# Design review: a minibinder against a Moranbacteria RNA-binding protein

The starting design is a helical minibinder of 92 residues, modelled against an RNA-binding protein from Candidatus Moranbacteria. The target sequence may be a single domain of that protein.

Target: MRTLKELLPKKNHPRAEALDEKTVFHIAKRIIVEEYGVRGGENIIPVLYRDKKLFLSPRSSLWASEILLQRESLCKRINGTLGTEAVQEIKMSRQ

Starting design: SELSEEEQDRIAEELARRLGVDPATVKYPFKRSELFSDEDKEEVLRFALESEDDESVEGFPVLILLAYQLFPRGENPELAEEVLDKVVRILQ

The predicted pose of the binder on its target:
């Protein structure tokens, strides 16, 4: 498959996907949906992963407050799923 | 600093009336706000001011509550006042 081949060495790539932005976003979104359901996934959007910081964009101040409240738990769950300390800090993104 | 449950209920009912929402929607943020540090409250308020998008109706109770809690303490009175002014303009 050319797409998988172009994304190699990811099939045999040792843990590079644990630090890849797309992988971090996928895991973060899954965990947000587990906590808040589909509505949470629609209102808290991962937008940037840089320097071990994950930036989440809330759609309202209600969801901004949820991010701050759950910040530590989200970090722990994401890192636990990835098997490494990929995310050291969660921040809110400006619009 | 500490609002009685009765005072909280009165404030929540007034906010719910002005926003046209069920009072329970406002009372839930009241309870959760006790879990926030002042720094986290400021972060929510600053984020709301710096956002270019309009705040949704569901966010107004959170903004009003956090601004109200910060304003009397004087830690960032300008920030809280600016948020309240923004909310008042939107509600008019």
């Amino acid at each position: 498959m050319r797409t998988l081949k172009e994304l190699l060495p990811k099939k045999n790539h040792p843990r590079a996907e644990a630090l890849d932005e797309k992988t971090v976003f996928h895991i973060a979104k899954r965990i947000i949906v587990e906590e808040y359901g589909v509505r949470g996934g629609e209102n808290i959007i991962p937008v940037l992963y840089r320097d071990k910081k994950l930036f989440l964009s809330p759609r309202s101040s209600l969801w901004a407050s949820e991010i701050l409240l759950q910040r530590e738990s989200l970090c722990k769950r994401i890192n636990g799923t990835l098997g490494t300390e990929a995310v050291q800090e969660i921040k809110m993104s400006r619009q | 600093s500490e609002l009685s449950e009765e005072e909280q209920d009165r404030i929540a009912e007034e906010l719910a009336r002005r926003l046209g929402v069920d009072p329970a929607t406002v009372k839930y943020p009241f309870k959760r706000s006790e879990l926030f540090s002042d720094e986290d409250k400021e972060e929510v308020l600053r984020f709301a001011l710096e956002s270019e998008d309009d705040e949704s109706v569901e966010g107004f109770p959170v903004l009003i509550l956090l601004a109200y809690q910060l304003f009397p303490r004087g830690e960032n009175p300008e920030l809280a006042e600016e948020v309240l002014d923004k909310v008042v303009r939107i509600l008019q």

The binder sits along the target helix that runs from S61 to R71. At the beginning of that helix, binder loop residue E55 and helix 4 residues E58, V62 and L63 gather around target S60 to W63, with E58 also reaching target R39. Further along, binder R32, L35 and F36, from helix 2 and the following loop, cover target S65, E66 and L69. Binder helix 3 sets D40 and E43 against target L68 and R71, and F47 and E50 against the target's C-terminal stretch, M92 to R94.

All structures and effects described here come from computation, not experiment. Each variant is made from, and compared with, the best design so far, called the parent.

## 1. E55Q+E58R

Binder E55, in the loop before helix 4, rests on target S60 and S61 and hydrogen-bonds to the side chain and backbone of S61. Binder E58 forms a salt bridge with target R39, hydrogen-bonds to S60 and W63, and lies against L62. In silico, the affinity of E55Q+E58R falls far below the parent's.

No reliable bound structure emerges. Removing both negative charges and placing an arginine near target R39 probably disrupts this polar cluster, though the two effects cannot be separated here.

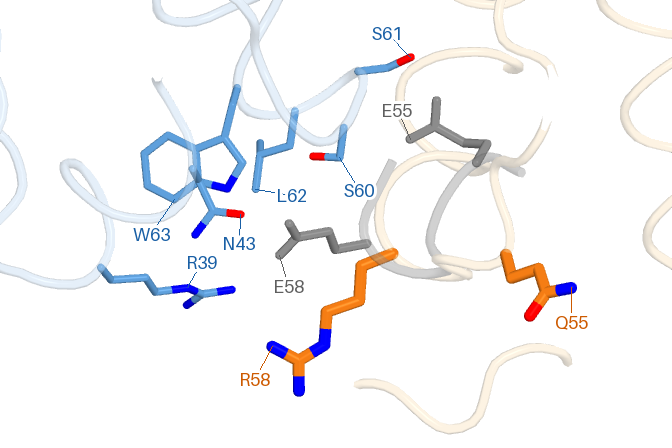
E55Q+E58R is laid onto the parent's pose, with old side chains in gray, new ones in orange, and target residues including R39, S60, S61 and W63 in blue. These views use one predicted model apiece and draw its polar contacts as dashes; the discussion ignores those that don't recur across predictions.

## 2. E58M+G59P

In helix 4, methionine replaces E58, the partner of target R39, and proline replaces G59, which only grazes target S61 and L62. The binder bearing E58M+G59P is predicted to stick far worse than the parent.

Its placement on the target is uncertain. Methionine cannot form the salt bridge and proline may distort the helix, so either could be responsible.

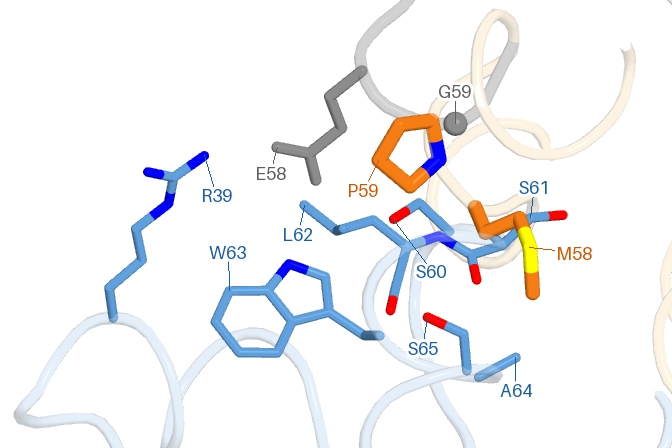
E58M+G59P is overlaid on the parent's pose beside target R39 and S60 to S65.

## 3. E43R

Binder E43, on helix 3, lies against target L68 and M92 and pairs with R71. With that charge reversed, E43R probably binds far worse, according to the model.

The variant has no dependable pose. A plausible cause is that attraction to target R71 turns into repulsion.

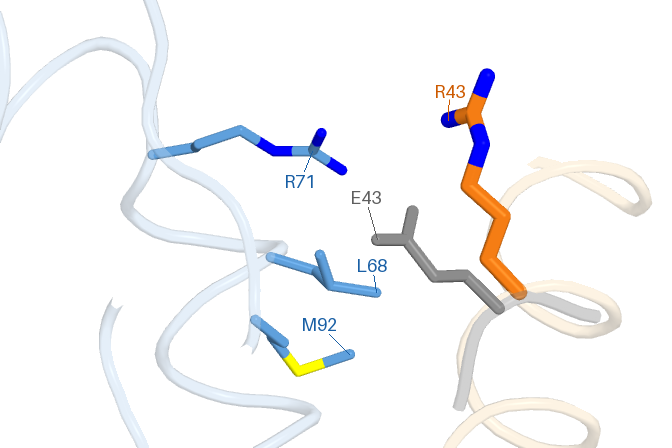
E43R is superimposed on the parent's pose near target L68, R71 and M92.

## 4. L35T+D53P

Binder L35, on helix 2, leans on target L69, while loop residue D53 just brushes target Q95. The L35T+D53P variant is expected to bind much less tightly than the parent.

The new contacts cannot be assigned. Threonine offers target L69 less hydrophobic surface and proline restricts the loop, and either change may contribute.

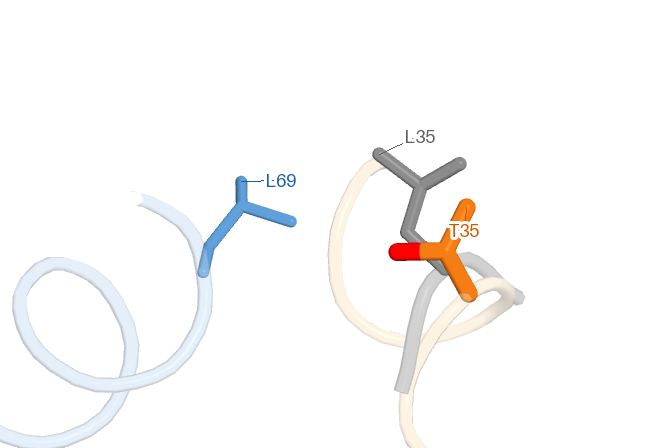
L35T is shown beside target L69.

## 5. P61M

Consider P61M, which replaces a proline in binder helix 4 that has no lasting contact with the target. The mutation is predicted to worsen binding.

The complex becomes uncertain, and the contacts do not explain why. The proline may help shape the helix that presents binder V62 and L63.

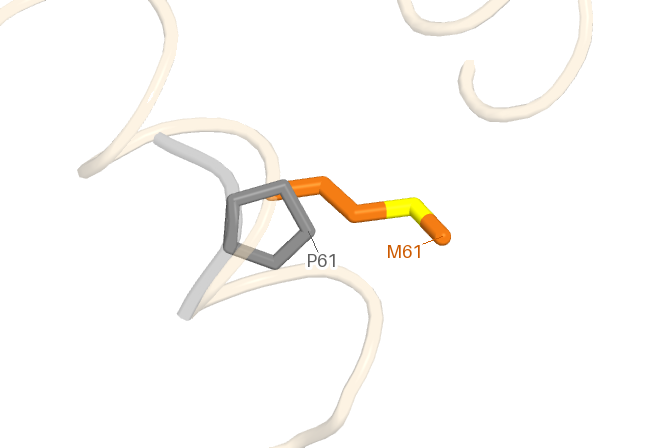
P61M is shown with no target residue near enough to draw.

## 6. E43P

Proline now replaces the helix 3 glutamate that meets target L68, R71 and M92. Evaluated computationally, E43P hurts binding badly.

No trustworthy pose results. Both substitutions at binder position 43 remove the acid facing target R71, which may be their shared cost, although proline could also break the helix.

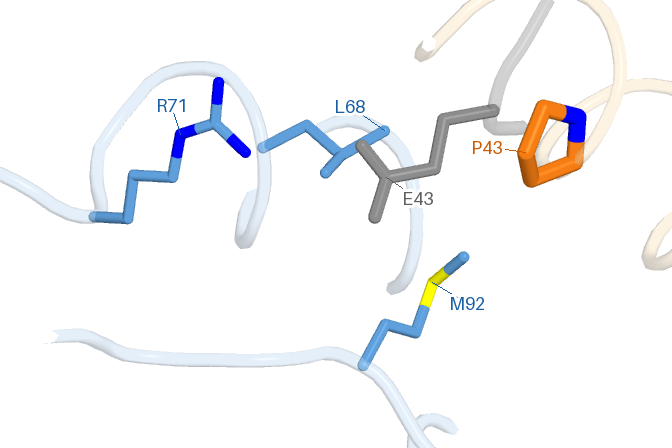
E43P appears with target L68, R71 and M92.

## 7. L63I

Binder L63, on helix 4, sits against target S61, and L63I changes its shape without changing its size. The variant's computed affinity declines relative to the parent.

Its binding geometry is unresolved. Isoleucine branches closer to the backbone, which may suit either the helix or the fit against target S61 less well.

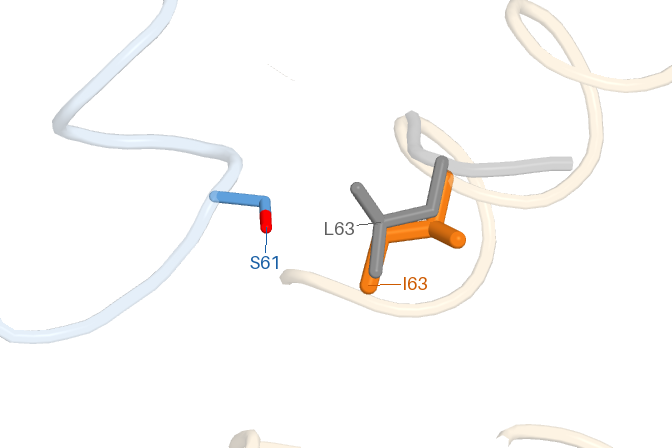
L63I is drawn next to target S61.

## 8. D53K

This mutation reverses the charge of a binder loop residue that scarcely reaches target Q95. The binder bearing D53K is modelled to stick about as well as the parent.

The lysine is just as marginal a contact for Q95, and elsewhere binder R32 gains packing against target E66. Charge seems to matter little at this peripheral site. The starting design remains the parent, with no mutation so far carried forward.

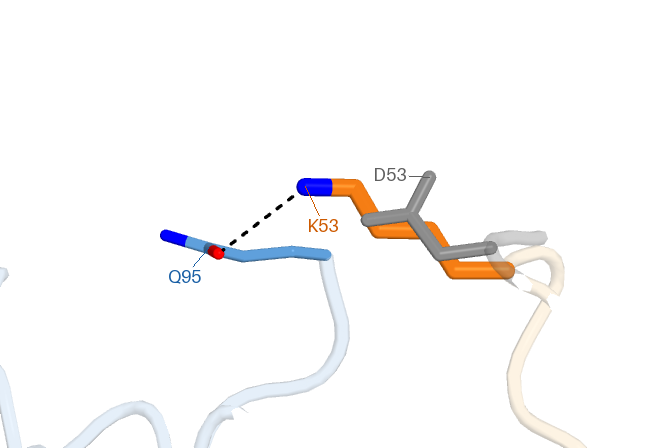
D53K is shown near target Q95.

## 9. E55N

A shorter, neutral asparagine replaces the loop glutamate that contacts target S60 and hydrogen-bonds to S61. The prediction is that E55N binds far worse.

The model cannot place this variant reliably, and it is set aside. Because E55 changes alone here, the result suggests that its reach, its charge or both are needed at target S61.

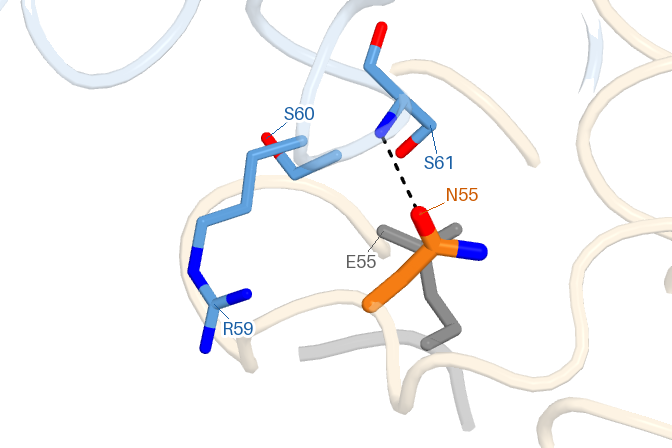
E55N appears alongside target R59, S60 and S61.

## 10. P29Y+F60I

Neither binder P29, on helix 2, nor F60, on helix 4, touches the target consistently. The P29Y+F60I variant should, by prediction, bind more tightly than the parent.

Y29 now lies against target L62 and hydrogen-bonds to E66, while I60 stays out of the interface. Binder E50 loses its packing against target R94, and E58 its packing against S60. Tyrosine plausibly suits a spot where a hydrophobic side chain neighbors an acid, but I60 could contribute through the fold, and neither is tested alone. Both mutations pass into the new parent.

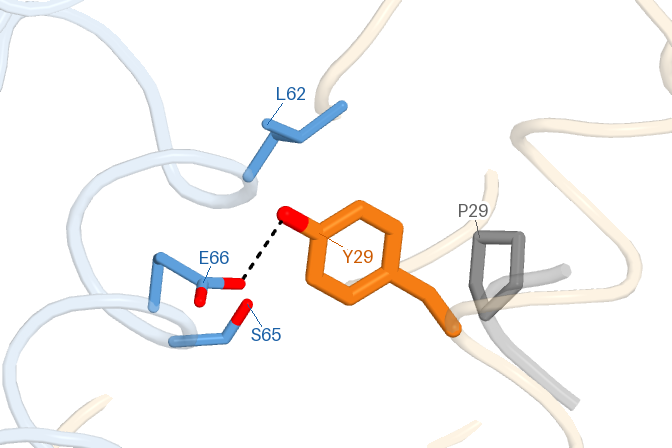
P29Y is shown with target L62, S65 and E66.

## 11. T25K+E55D

Binder T25, on helix 2, makes only glancing contact with target L62, and E55 holds the hydrogen bonds to target S61. In silico, the affinity of T25K+E55D drops steeply relative to the parent.

There is no credible pose to inspect. Aspartate keeps the charge but shortens the reach, hinting that length matters at position 55, though the lysine may share the blame.

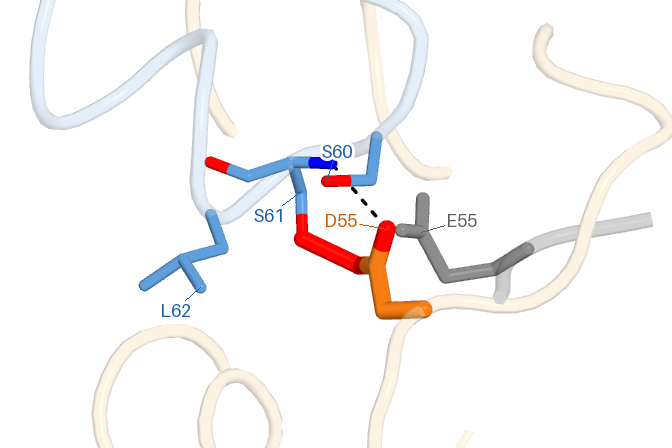
E55D is drawn beside target S60, S61 and L62.

## 12. F71I

Binder F71, on helix 4, has no regular partner on the target. The binder bearing the smaller isoleucine there is predicted to stick better than the parent.

I71 has no such partner either, so the contacts leave the gain unexplained. A change in the binder's own packing is one possibility. F71I is carried forward with P29Y+F60I.

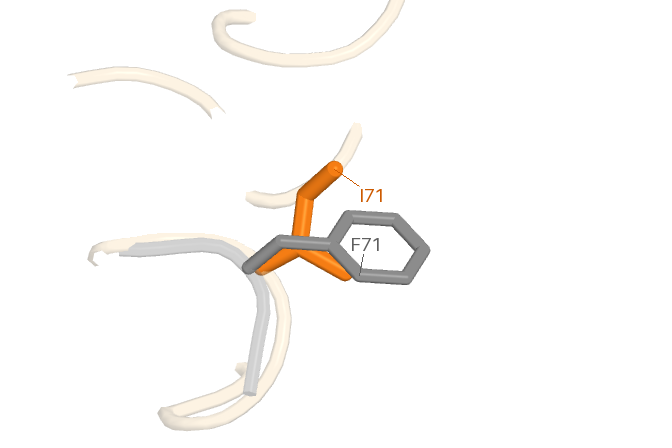
F71I is shown without target residues, as none lies close enough.

## 13. E58L

In this parent, binder E58 bridges to target R39, hydrogen-bonds to W63 and rests on L62. The E58L variant is expected to bind far less tightly.

It finds no convincing position on the target. Leucine could still offer L62 a hydrophobic surface but can make neither polar interaction. This single mutation points to a need for the carboxylate, consistent with the arginine and methionine variants.

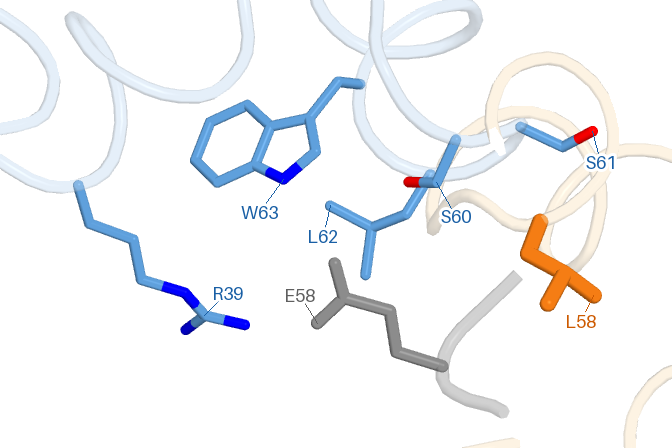
E58L is laid onto the parent's pose among target R39 and S60 to W63.

## 14. L35Q+E55P

Consider L35Q+E55P, which puts a polar residue at the helix 2 contact with target L69 and a proline at the loop contact with target S60 and S61. The pair greatly worsens predicted binding.

The bound arrangement is unclear. Proline cannot reproduce the glutamate's hydrogen bonds, a likely cause given E55N, and glutamine may add a cost of its own.

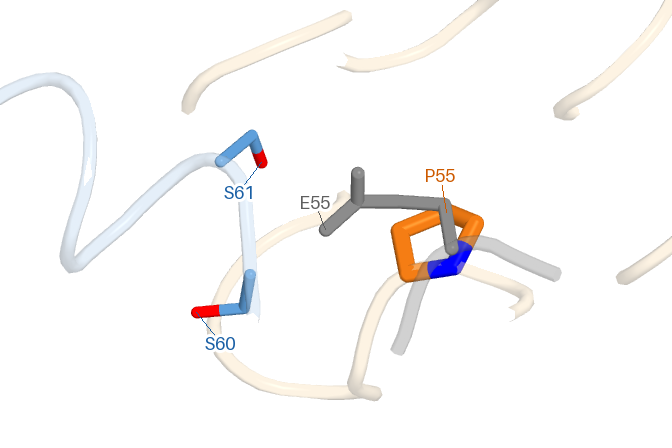
E55P appears next to target S60 and S61.

## 15. S51D+S56T

These binder loop serines sit at the fringe of the interface, S51 near target R94 and S56 near target S60. When modelled, S51D+S56T hurts binding and is not kept.

D51 remains at the edge of R94, whereas T56 settles against S60. Binder V44 gains contact with target S61 and E50 gains a backbone hydrogen bond with target R94, but E58 loses its hydrogen bond to target W63. The added contacts may come at the price of disturbing E58.

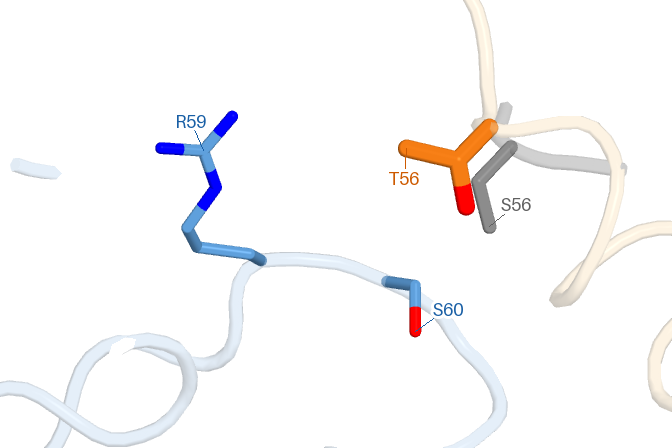
S56T is shown with target R59 and S60.

## 16. F36L

Binder F36, in the loop between helices 2 and 3, covers target S65, L68 and L69 in this parent. In silico, the affinity of F36L improves greatly.

L36 touches the same residues. Binder R32, V44 and E58 gain packing against target E66, S65 and S60, respectively, while Y29 loses its hydrogen bond to target E66 and L35 its contact with L69. The smaller leucine probably keeps the hydrophobic patch covered while letting the binder seat more snugly. F36L joins the parent.

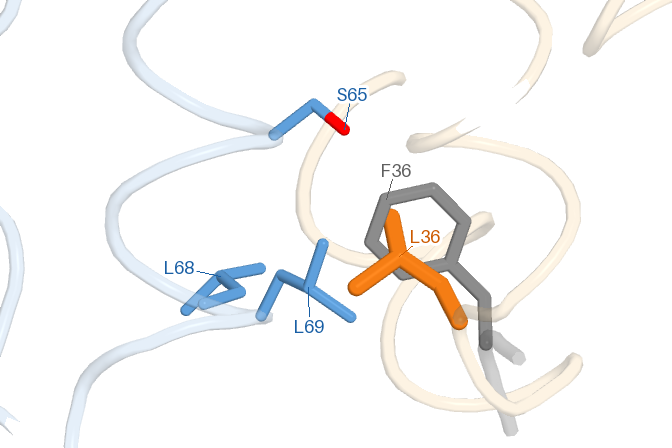
F36L is drawn against target S65, L68 and L69.

## 17. R46E+E55K

Two charges are reversed: at helix 3 residue R46, which skims target R94, and at E55, the partner of target S60 and S61. The binder bearing R46E+E55K is computed to stick far worse than the parent.

E46 forms a salt bridge with target R94, but K55 leaves both serines and only grazes R59. Binder F47 also loses target S93 and R94, and E58 loses its hydrogen bond to target S60. The new salt bridge apparently cannot offset these losses.

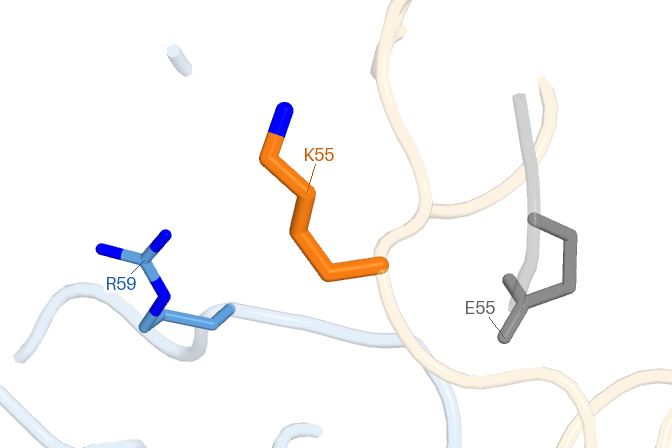
E55K is shown near target R59, with the parent laid onto the variant's pose.

## 18. R32L+R46Y

Binder R32, on helix 2, lies across target E66 and L69 and forms a salt bridge with E66, while R46 hardly meets target R94. The R32L+R46Y variant probably binds worse, judging by the model.

L32 still touches E66 but gives up the salt bridge and L69, and Y46 has no stable contact. Binder L35 regains target L69 and V44 picks up target S61 and A64, while Y29 slips off target E66. Losing the charge pair is a reasonable explanation, although R32L is not tested alone.

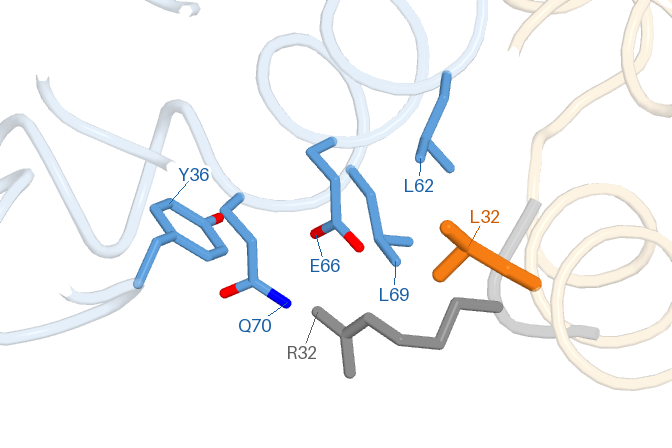
R32L appears with target Y36, L62, E66, L69 and Q70.

## 19. E50S

Binder E50, at the end of helix 3, forms a salt bridge with target R94. The E50S variant is expected to bind about as well as the parent.

Serine makes no persistent contact, suggesting that this salt bridge adds little, perhaps because it lies at the rim of the interface. The mutation is not carried forward.

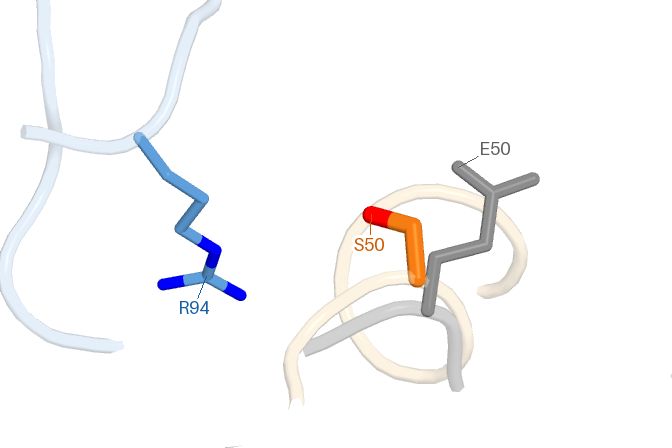
E50S is shown near target R94.

## The best design and what the target wants

The best design is variant 16, which carries P29Y+F36L+F60I+F71I. It is predicted to bind far better than the starting design, and its interface is modelled with confidence.

Final design: SELSEEEQDRIAEELARRLGVDPATVKYYFKRSELLSDEDKEEVLRFALESEDDESVEGIPVLILLAYQLIPRGENPELAEEVLDKVVRILQ

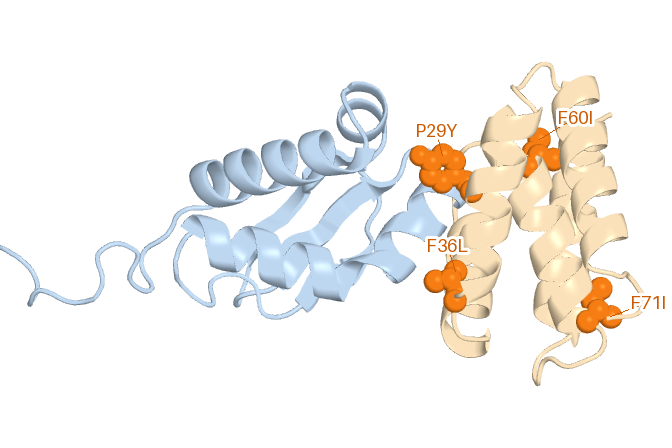
The final complex shows the target in pale blue and the binder in pale orange, with side chains that differ from the start as orange spheres.

The predictions most consistently favor glutamates at binder positions 55 and 58, the first hydrogen-bonding to target S61 and the second engaging target R39, S60 and W63. Every variant that alters either fares far worse. They also favor glutamate over arginine or proline at position 43, although in the final model E43 only packs against target L68, and binder D40 holds the salt bridge to R71.

Along the target helix, the predictions prefer leucine to phenylalanine at binder position 36. On the less direct evidence of paired mutations, they favor tyrosine at 29 against target L62 and E66, arginine at 32 opposite target E66, and leucine at 35. Leucine is also preferred to isoleucine at binder position 63. Binder F47, V44 and V62 supply further packing but, like D40, are untested. Away from the interface, the favored binder residues are P61, I71 and, in combination with Y29, I60.

Binder positions 50 and 53 look tolerant, accepting serine and lysine, respectively, as single mutations. The predictions argue against shortening, neutralizing or reversing the key glutamates, introducing proline at the interface, and adding peripheral contacts at the expense of the hydrogen bonds around target S60 to W63.